The target is a PTS EIIA type-2 domain-containing protein from Bacillota.

Target sequence: MGFQFIPQLIETDVCVKDKEEVIRHLADKLKAHGCSDAAYADKVLLREQEYPTGLRTKCAAIAIPHAFDPAISGNHVALAILQHPIRFCNMEDTDSEIDVDMVFLMAISSAHEQLEMLQTIMRMLGDDTLFIRLVRLHDADEVCRQLNAFIEGQKS

Starting minibinder sequence: FSEQQRAAMPDLRRLLSLERRLQAASRRGEATPELVREVEEAFDRAVERLERMEANGFIKAMRVVYGE

Here is the predicted structure of the unmutated complex.
């Protein structure tokens, strides 16, 4: 059984001013759901500064912040769909920034599961319409349903 | 690309190719235990690449292979 998103970790119409606010916001959701401890946000912010995770394709701009934290339990992703894009540094050119529409804060406990999630994200980025549809949604349950349907379609 | 990124690309390409073959075979009801095992072995090798290199560098290699 592979990874699945859960609606309790998804939020639409997120309004924040910068990457620190969104990372702390999503980390609070992970902590409230029992997935991480209070230190996770700081670890992610430090790592994001050193190893930026902004990714742009022709159809989507996202960030996938993450960090090593032995307190991470299970495999979870907290997702924010932003009301207004915010700046993340570009993973492929760290001197430039990109305006991202969605932030996936990853809380993955093993390399095996991390590879599976990275493959999933790469396949989502390759779809011409998925993220365009997702950024228009205002219902976390519907976002979750479409993401999980995509994952199930890739496996079959 | 770094030498580690370049070295990982053949393993990632093999994994993608085998995954596509397994998906196609499954749709026809023709997936075999041998094909499943090949996918699992290719996946394990990709995990070894990820463990040996920084994750953002691995993601860059994946973007080349999986075609962003």
């Amino acid at each position: 059984m592979g990874f699945q998103f859960i609606p309790q970790l998804i939020e639409t119409d997120v309004c924040v001013k910068d990457k620190e606010e969104v990372i702390r916001h999503l980390a609070d959701k992970l902590k409230a759901h029992g997935c991480s401890d209070a230190a996770y946000a700081d670890k992610v912010l430090l790592r994001e500064q050193e190893y930026p995770t902004g990714l742009r394709t022709k159809c989507a701009a996202i960030a996938i912040p993450h960090a090593f934290d032995p307190a991470i339990s299970g495999n979870h992703v907290a997702l924010a769909i932003l009301q207004h894009p915010i700046r993340f540094c570009n993973m492929e050119d760290t001197d430039s920034e990109i305006d991202v529409d969605m932030v996936f804060l990853m809380a993955i406990s093993s390399a095996h599961e991390q590879l599976e999630m990275l493959q999933t994200i790469m396949r989502m980025l390759g779809d011409d319409t998925l993220f365009i549809r997702l950024v228009r949604l205002h219902d976390a349950d519907e976002v979750c349903r479409q993401l999980n349907a995509f994952i199930e379609g890739q496996k079959s | 690309f770094s030498e580690q990124q370049r070295a990982a690309m053949p393993d990632l390409r093999r994994l993608l190719s085998l995954e596509r073959r397994l998906q196609a075979a499954s749709r026809r009801g023709e997936a075999t235990p041998e094909l499943v095992r090949e996918v699992e072995e290719a996946f394990d090798r990709a995990v070894e690449r990820l463990e040996r290199m920084e994750a953002n560098g691995f993601i860059k290699a994946m973007r080349v292979v999986y075609g962003e």

Every structure here is a prediction, and every statement about binding is inferred from those models rather than measured.

The first design adds Q23L/M62N to the starting binder, our initial template, and is predicted to weaken binding sharply. In the template, Q23 on helix 1 hydrogen-bonds to the backbone of target Q154, while M62 on helix 3 nestles among target L115, L118, Q119 and M122. The mutant cannot be placed reliably on the target. Leucine has no side-chain hydrogen bond to offer, and asparagine is short and polar for such a greasy patch, so either mutation could be responsible.

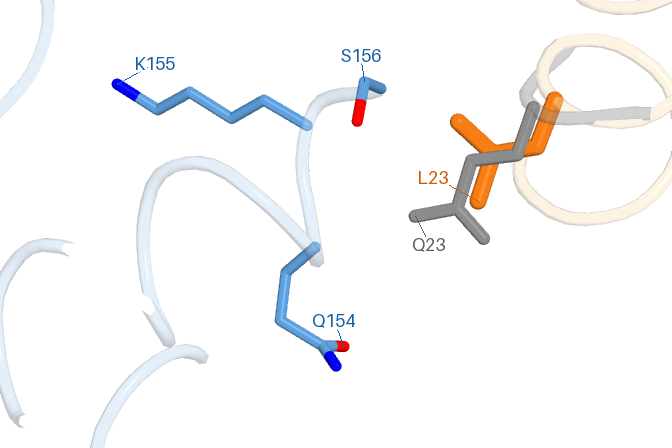
Q23L overlaid on the template's pose, with the old side chain in gray, the new one in orange and target Q154, K155 and S156 in blue. Each close-up shows one of several predicted models, with close polar atoms joined by dashes; some don't hold up in repeat predictions, and the text doesn't count them.

V64A, on helix 3, is also expected to be a much weaker binder. V64 has no consistent contact with the target, yet trimming it to alanine leaves no convincing binding pose. The contacts don't explain this, though the valine may help hold the binder's own helices together.

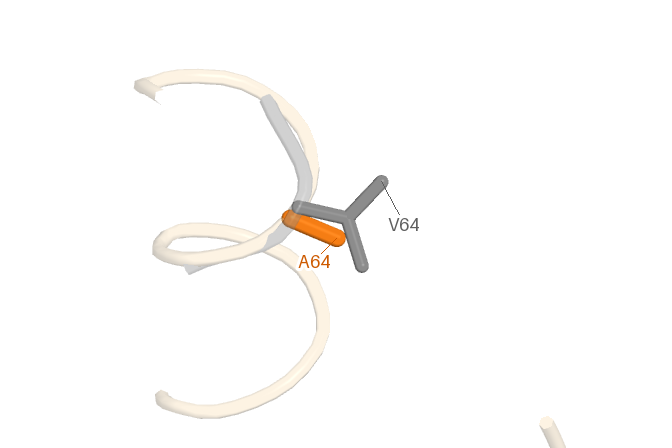
V64A overlaid on the template's pose, with no target residue near enough to draw.

With Y66F, near the end of helix 3, the modelled interface deteriorates severely. The binder's tyrosine lies against target M122 and R123 and hydrogen-bonds to Q119. Phenylalanine keeps the ring and lacks only the hydroxyl, but the design no longer settles into a dependable pose. That suggests the polar link to Q119 helps position this end of the helix.

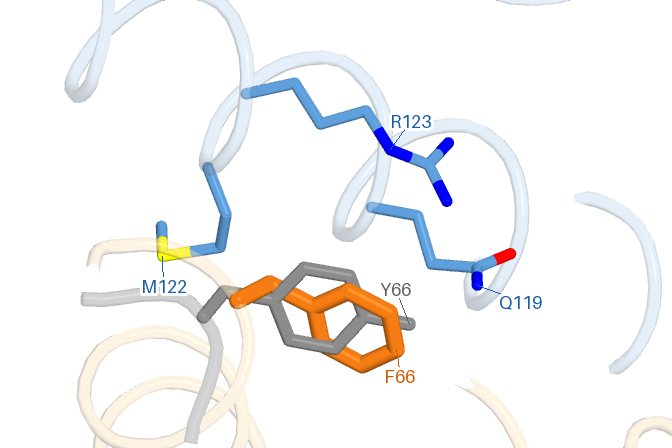
Y66F overlaid on the template's pose, beside target Q119, M122 and R123.

The helix 2 pair D44E/E51F is predicted to weaken binding. Originally, binder D44 only grazes target H112, and E51 rests on target A111. The mutant sits differently: E44 forms a salt bridge with target R47, a hydrogen bond with H66 and a contact with Y51, while F51 meets target L55, E92 and M122. These new contacts belong to another arrangement, so they cannot be read as additions to the old interface.

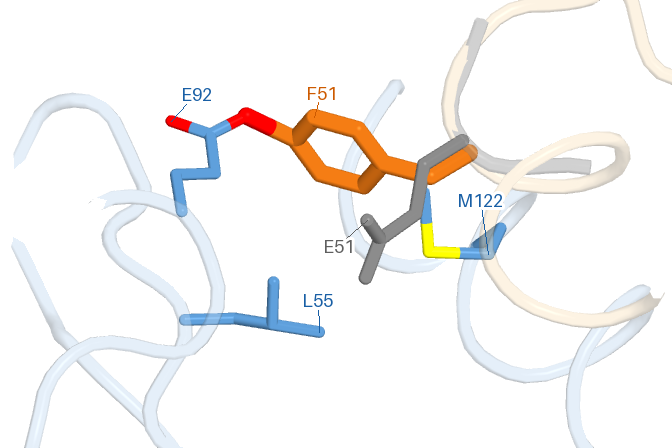
E51F with the old binder overlaid on the new pose, beside target L55, E92 and M122.

L50R, on helix 2, is predicted to strengthen binding greatly. The leucine leans on target Q114 and L115, whereas the arginine hydrogen-bonds to Q114. A long side chain with a polar tip plausibly suits this border between greasy and polar surface. Elsewhere, binder N56 gains a hydrogen bond to target R47 and binder F58 reaches target L118, although I59 loses touch with target L55. This design becomes the template.

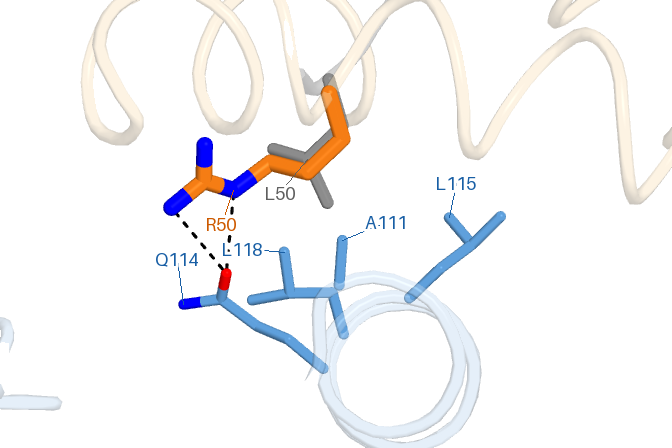
L50R with target A111, Q114, L115 and L118.

Adding V47A/G67R improves the modelled interface. On helix 2, V47 touches target A111, H112 and L115, and the smaller alanine keeps only H112. On helix 3, G67 has no lasting partner, but arginine forms a salt bridge with target E92. Binder Q23 and D44 gain hydrogen bonds to the target's S156 backbone and H112, respectively, and binder R63 trades target L55 for L125, while some packing against target I64 and R123 is lost. The new charge pair is an appealing explanation, but neither mutation is tested alone. Both are carried into the template.

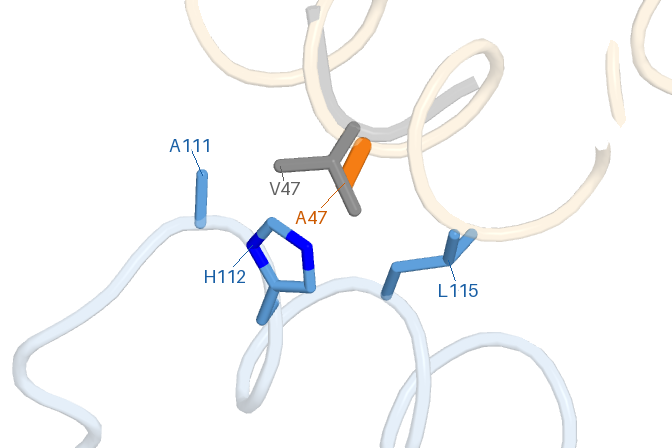
V47A with target A111, H112 and L115.

K60M/R63L, on helix 3, is expected to be a weaker binder than this updated template. Methionine retains the lysine's contact with target M91 and adds E92. Binder R63 makes a salt bridge with target E92, hydrogen-bonds to the R56 backbone and lies along M122 and L125. Leucine touches target L55, E92 and M122 but can make neither polar interaction, a likely cost. Binder E54 also loses its salt bridge with target R47, and binder R50 ends up near that same positive charge.

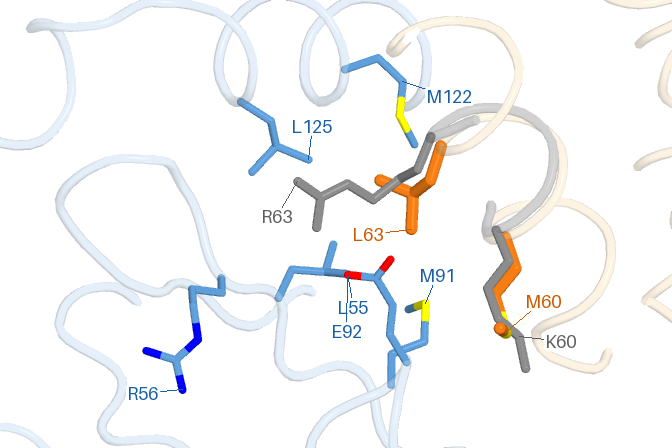
R63L and K60M with target L55, R56, M91, E92, M122 and L125.

Y66S is predicted to be highly damaging. The template's tyrosine hydrogen-bonds to target Q119 and covers M122, and with serine no trustworthy pose emerges. Serine has a hydroxyl, but holds it close to the backbone. Taken with Y66F, this suggests that the position needs both the hydroxyl and the ring that carries it out to the target.

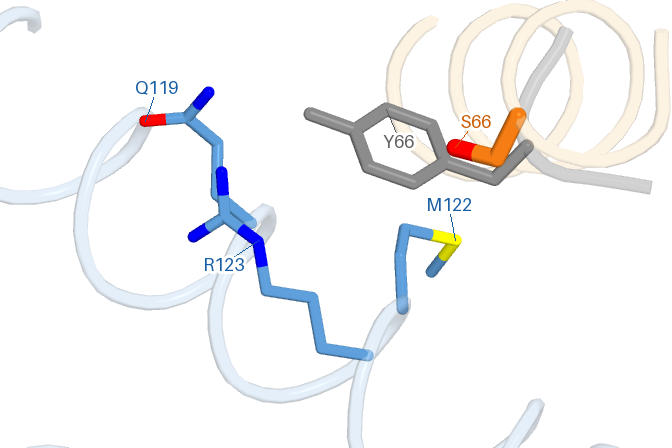
Y66S overlaid on the template's pose, beside target Q119, M122 and R123.

Proline at the same position, Y66P, is predicted to weaken binding drastically. Again the binder cannot be positioned with confidence. Proline can reproduce neither the hydrogen bond to target Q119 nor the broad aromatic contact with M122, and its lack of a backbone NH may also disturb the end of helix 3.

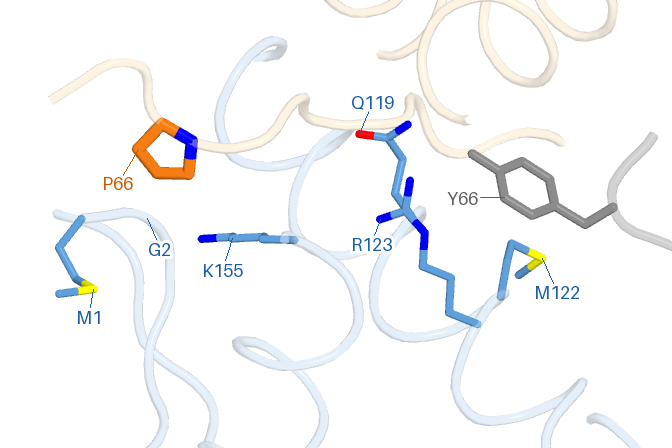
Y66P overlaid on the template's pose, beside target M1, G2, Q119, M122, R123 and K155.

On helix 1, E19Q is predicted to be tolerated, with essentially no change in binding. The glutamate hydrogen-bonds to target Q119 and forms a salt bridge with R123. Glutamine, similar in shape but neutral, hydrogen-bonds to both, so the charge seems dispensable as long as the polar contacts survive. With no clear gain, the template keeps E19.

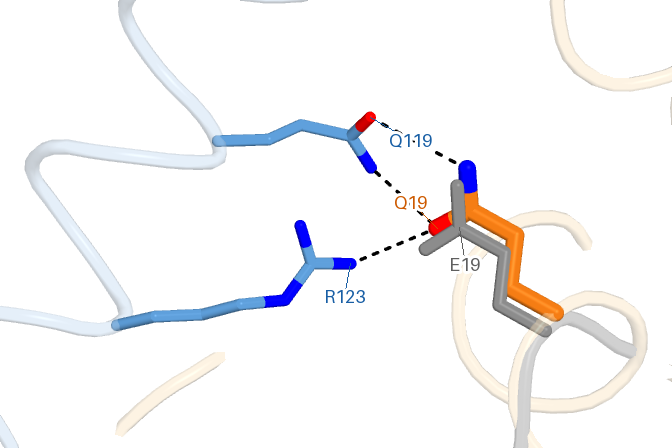
E19Q with target Q119 and R123.

A55W/R63W puts two tryptophans on helix 3, and the modelled interface deteriorates badly. Binder A55 only brushes target R47 and H66, while W55 presses against target H66, M106, Q114 and L118. W63 packs broadly and hydrogen-bonds to target E92, but gives up the arginine's salt bridge and its bond to the R56 backbone. Binder N56 also loses its hold on target R47 and M91, as does binder R27 on target S156. The added bulk may be displacing well-matched polar contacts, though the two mutations cannot be separated here.

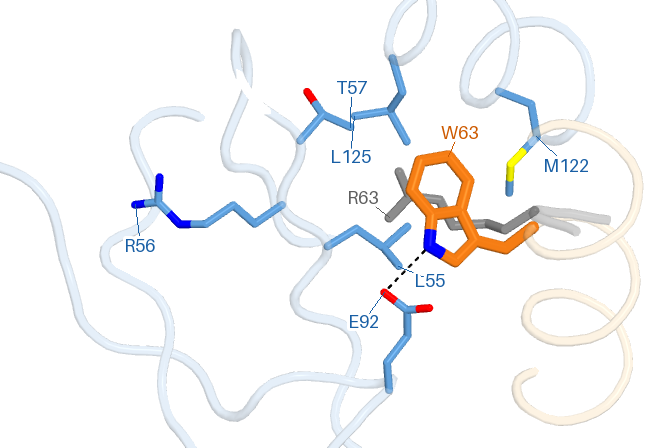
R63W with target L55, R56, T57, E92, M122 and L125.

The F43L design is expected to be a far weaker binder. From helix 2, F43 spreads across target H112, L115 and E116, and the leucine version finds no reliable pose. Leucine is hydrophobic too, so the size and flat face of the ring are probably what matter against this target helix.

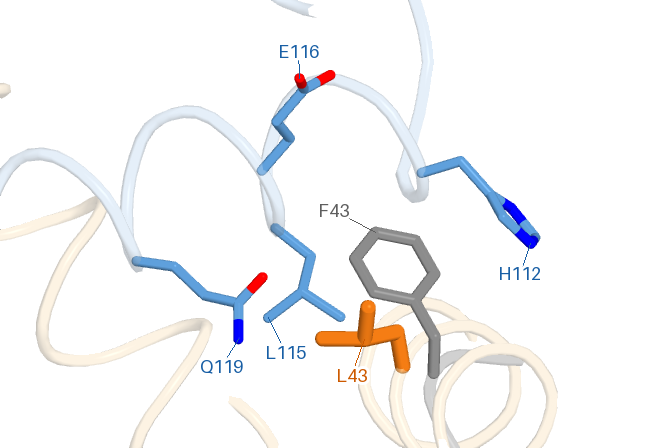
F43L overlaid on the template's pose, beside target H112, L115, E116 and Q119.

A55S/K60M leaves predicted binding about where it was. Serine turns the alanine's glancing contacts with target R47 and H66 into hydrogen bonds, methionine adds target E92 to the lysine's contact with M91, and binder I59 regains target I64. The new bonds may only repay the cost of stripping water from polar groups, or the two mutations may offset each other. The result also hints that R63L was the costly half of K60M/R63L. The template stays as it is.

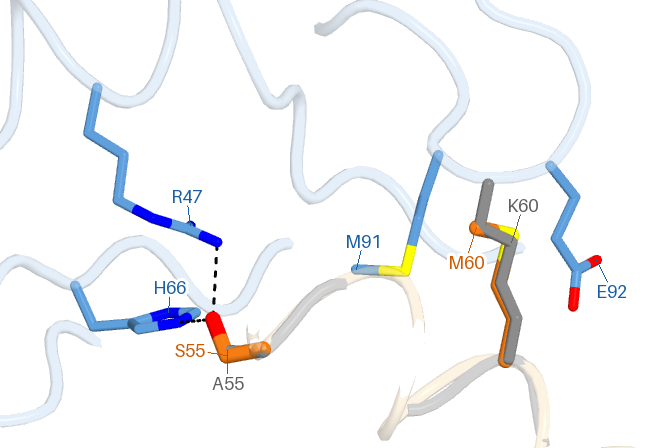
K60M and A55S with target R47, H66, M91 and E92.

Changing two neighbors on helix 3, I59L/K60T, is predicted to be very damaging. Binder I59 sits against target M91 and L118, and leucine keeps both while adding I64 and M122. Threonine, however, hardly reaches target M91, on which the longer lysine rests. That lost packing, threonine's poorer fit to a helix or the altered branching at position 59 could each contribute.

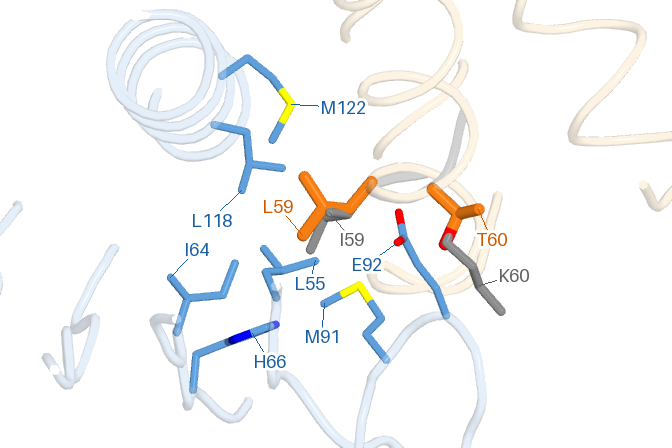
I59L and K60T with target L55, I64, H66, M91, E92, L118 and M122.

I59F on its own is predicted to weaken binding by a wide margin. Beyond the isoleucine's partners, target M91 and L118, the ring reaches L55, I64, I121 and M122, and binder K60 gains a hydrogen bond to the M91 backbone. But binder R63 loses its bond to the target R56 backbone and its contact with L125, and binder N56 no longer packs against target Y51. The larger side chain seems to make room for itself at its neighbors' expense, so touching more of the target need not mean a better fit.

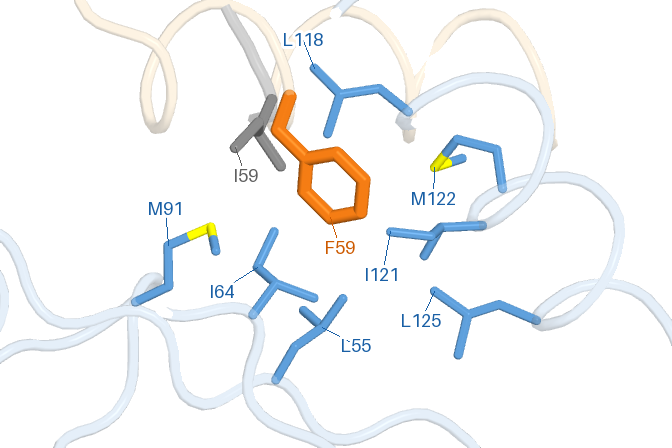
I59F with target L55, I64, M91, L118, I121, M122 and L125.

With R63I, the design is expected to be a weaker binder. Isoleucine contacts target L55 and M122 but gives up the salt bridge with E92, the hydrogen bond to the R56 backbone and the contact with L125. Extra packing by binder R50 on target A111 and by I59 on target I64 does not make up the difference. This single mutation supports the idea that the arginine's reach and charged tip are worth more here than a purely hydrophobic side chain.

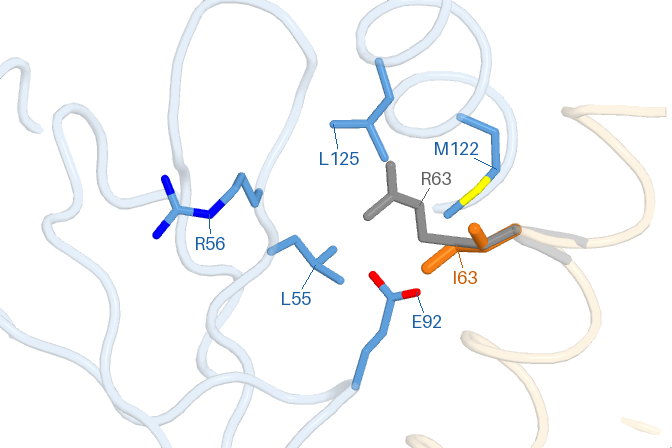
R63I with target L55, R56, E92, M122 and L125.

The best design overall carries V47A/L50R/G67R. It is predicted to bind much more strongly than the starting binder, and its interface is modelled with confidence.

Final sequence: FSEQQRAAMPDLRRLLSLERRLQAASRRGEATPELVREVEEAFDRAAERRERMEANGFIKAMRVVYRE

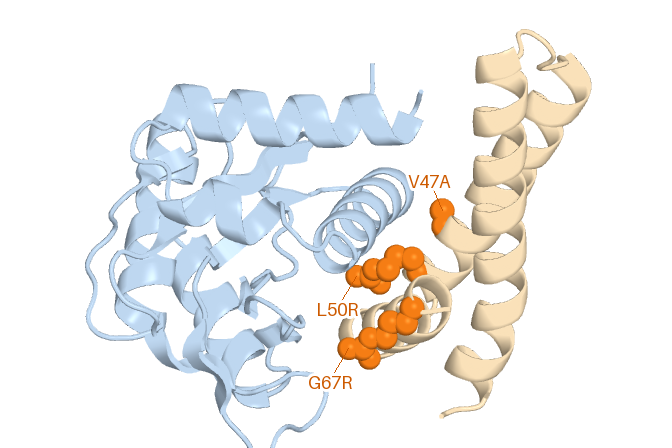
The final complex, with the target in pale blue, the binder in pale orange and the V47A/L50R/G67R side chains as orange spheres.

Against this target, the predictions favor a closely fitted hydrophobic center. Binder F43, F58, I59 and M62 together cover target M91, H112, L115, L118 and M122. Position 43 prefers its aromatic ring to leucine, and position 59 its compact isoleucine to phenylalanine. Position 66 favors tyrosine over every replacement tried, apparently because it both covers target M122 and bonds to Q119. The case for M62 rests on its contacts and a double mutant, and that for F58 on contacts alone.

Around that center, the models favor long side chains with polar tips. Arginine at binder position 50, facing target Q114, is the clearest gain, and R63 is worth keeping for target E92 and the R56 backbone. R67 also pairs with target E92 and is predicted to be advantageous together with A47. There is some freedom at position 19, which accepts glutamine, and at 55 and 60, which accept serine and methionine as a pair. The predictions argue against replacing R63 with a hydrophobic residue, crowding helix 3 with bigger rings, or trimming V64 just because it makes no steady contact with the target.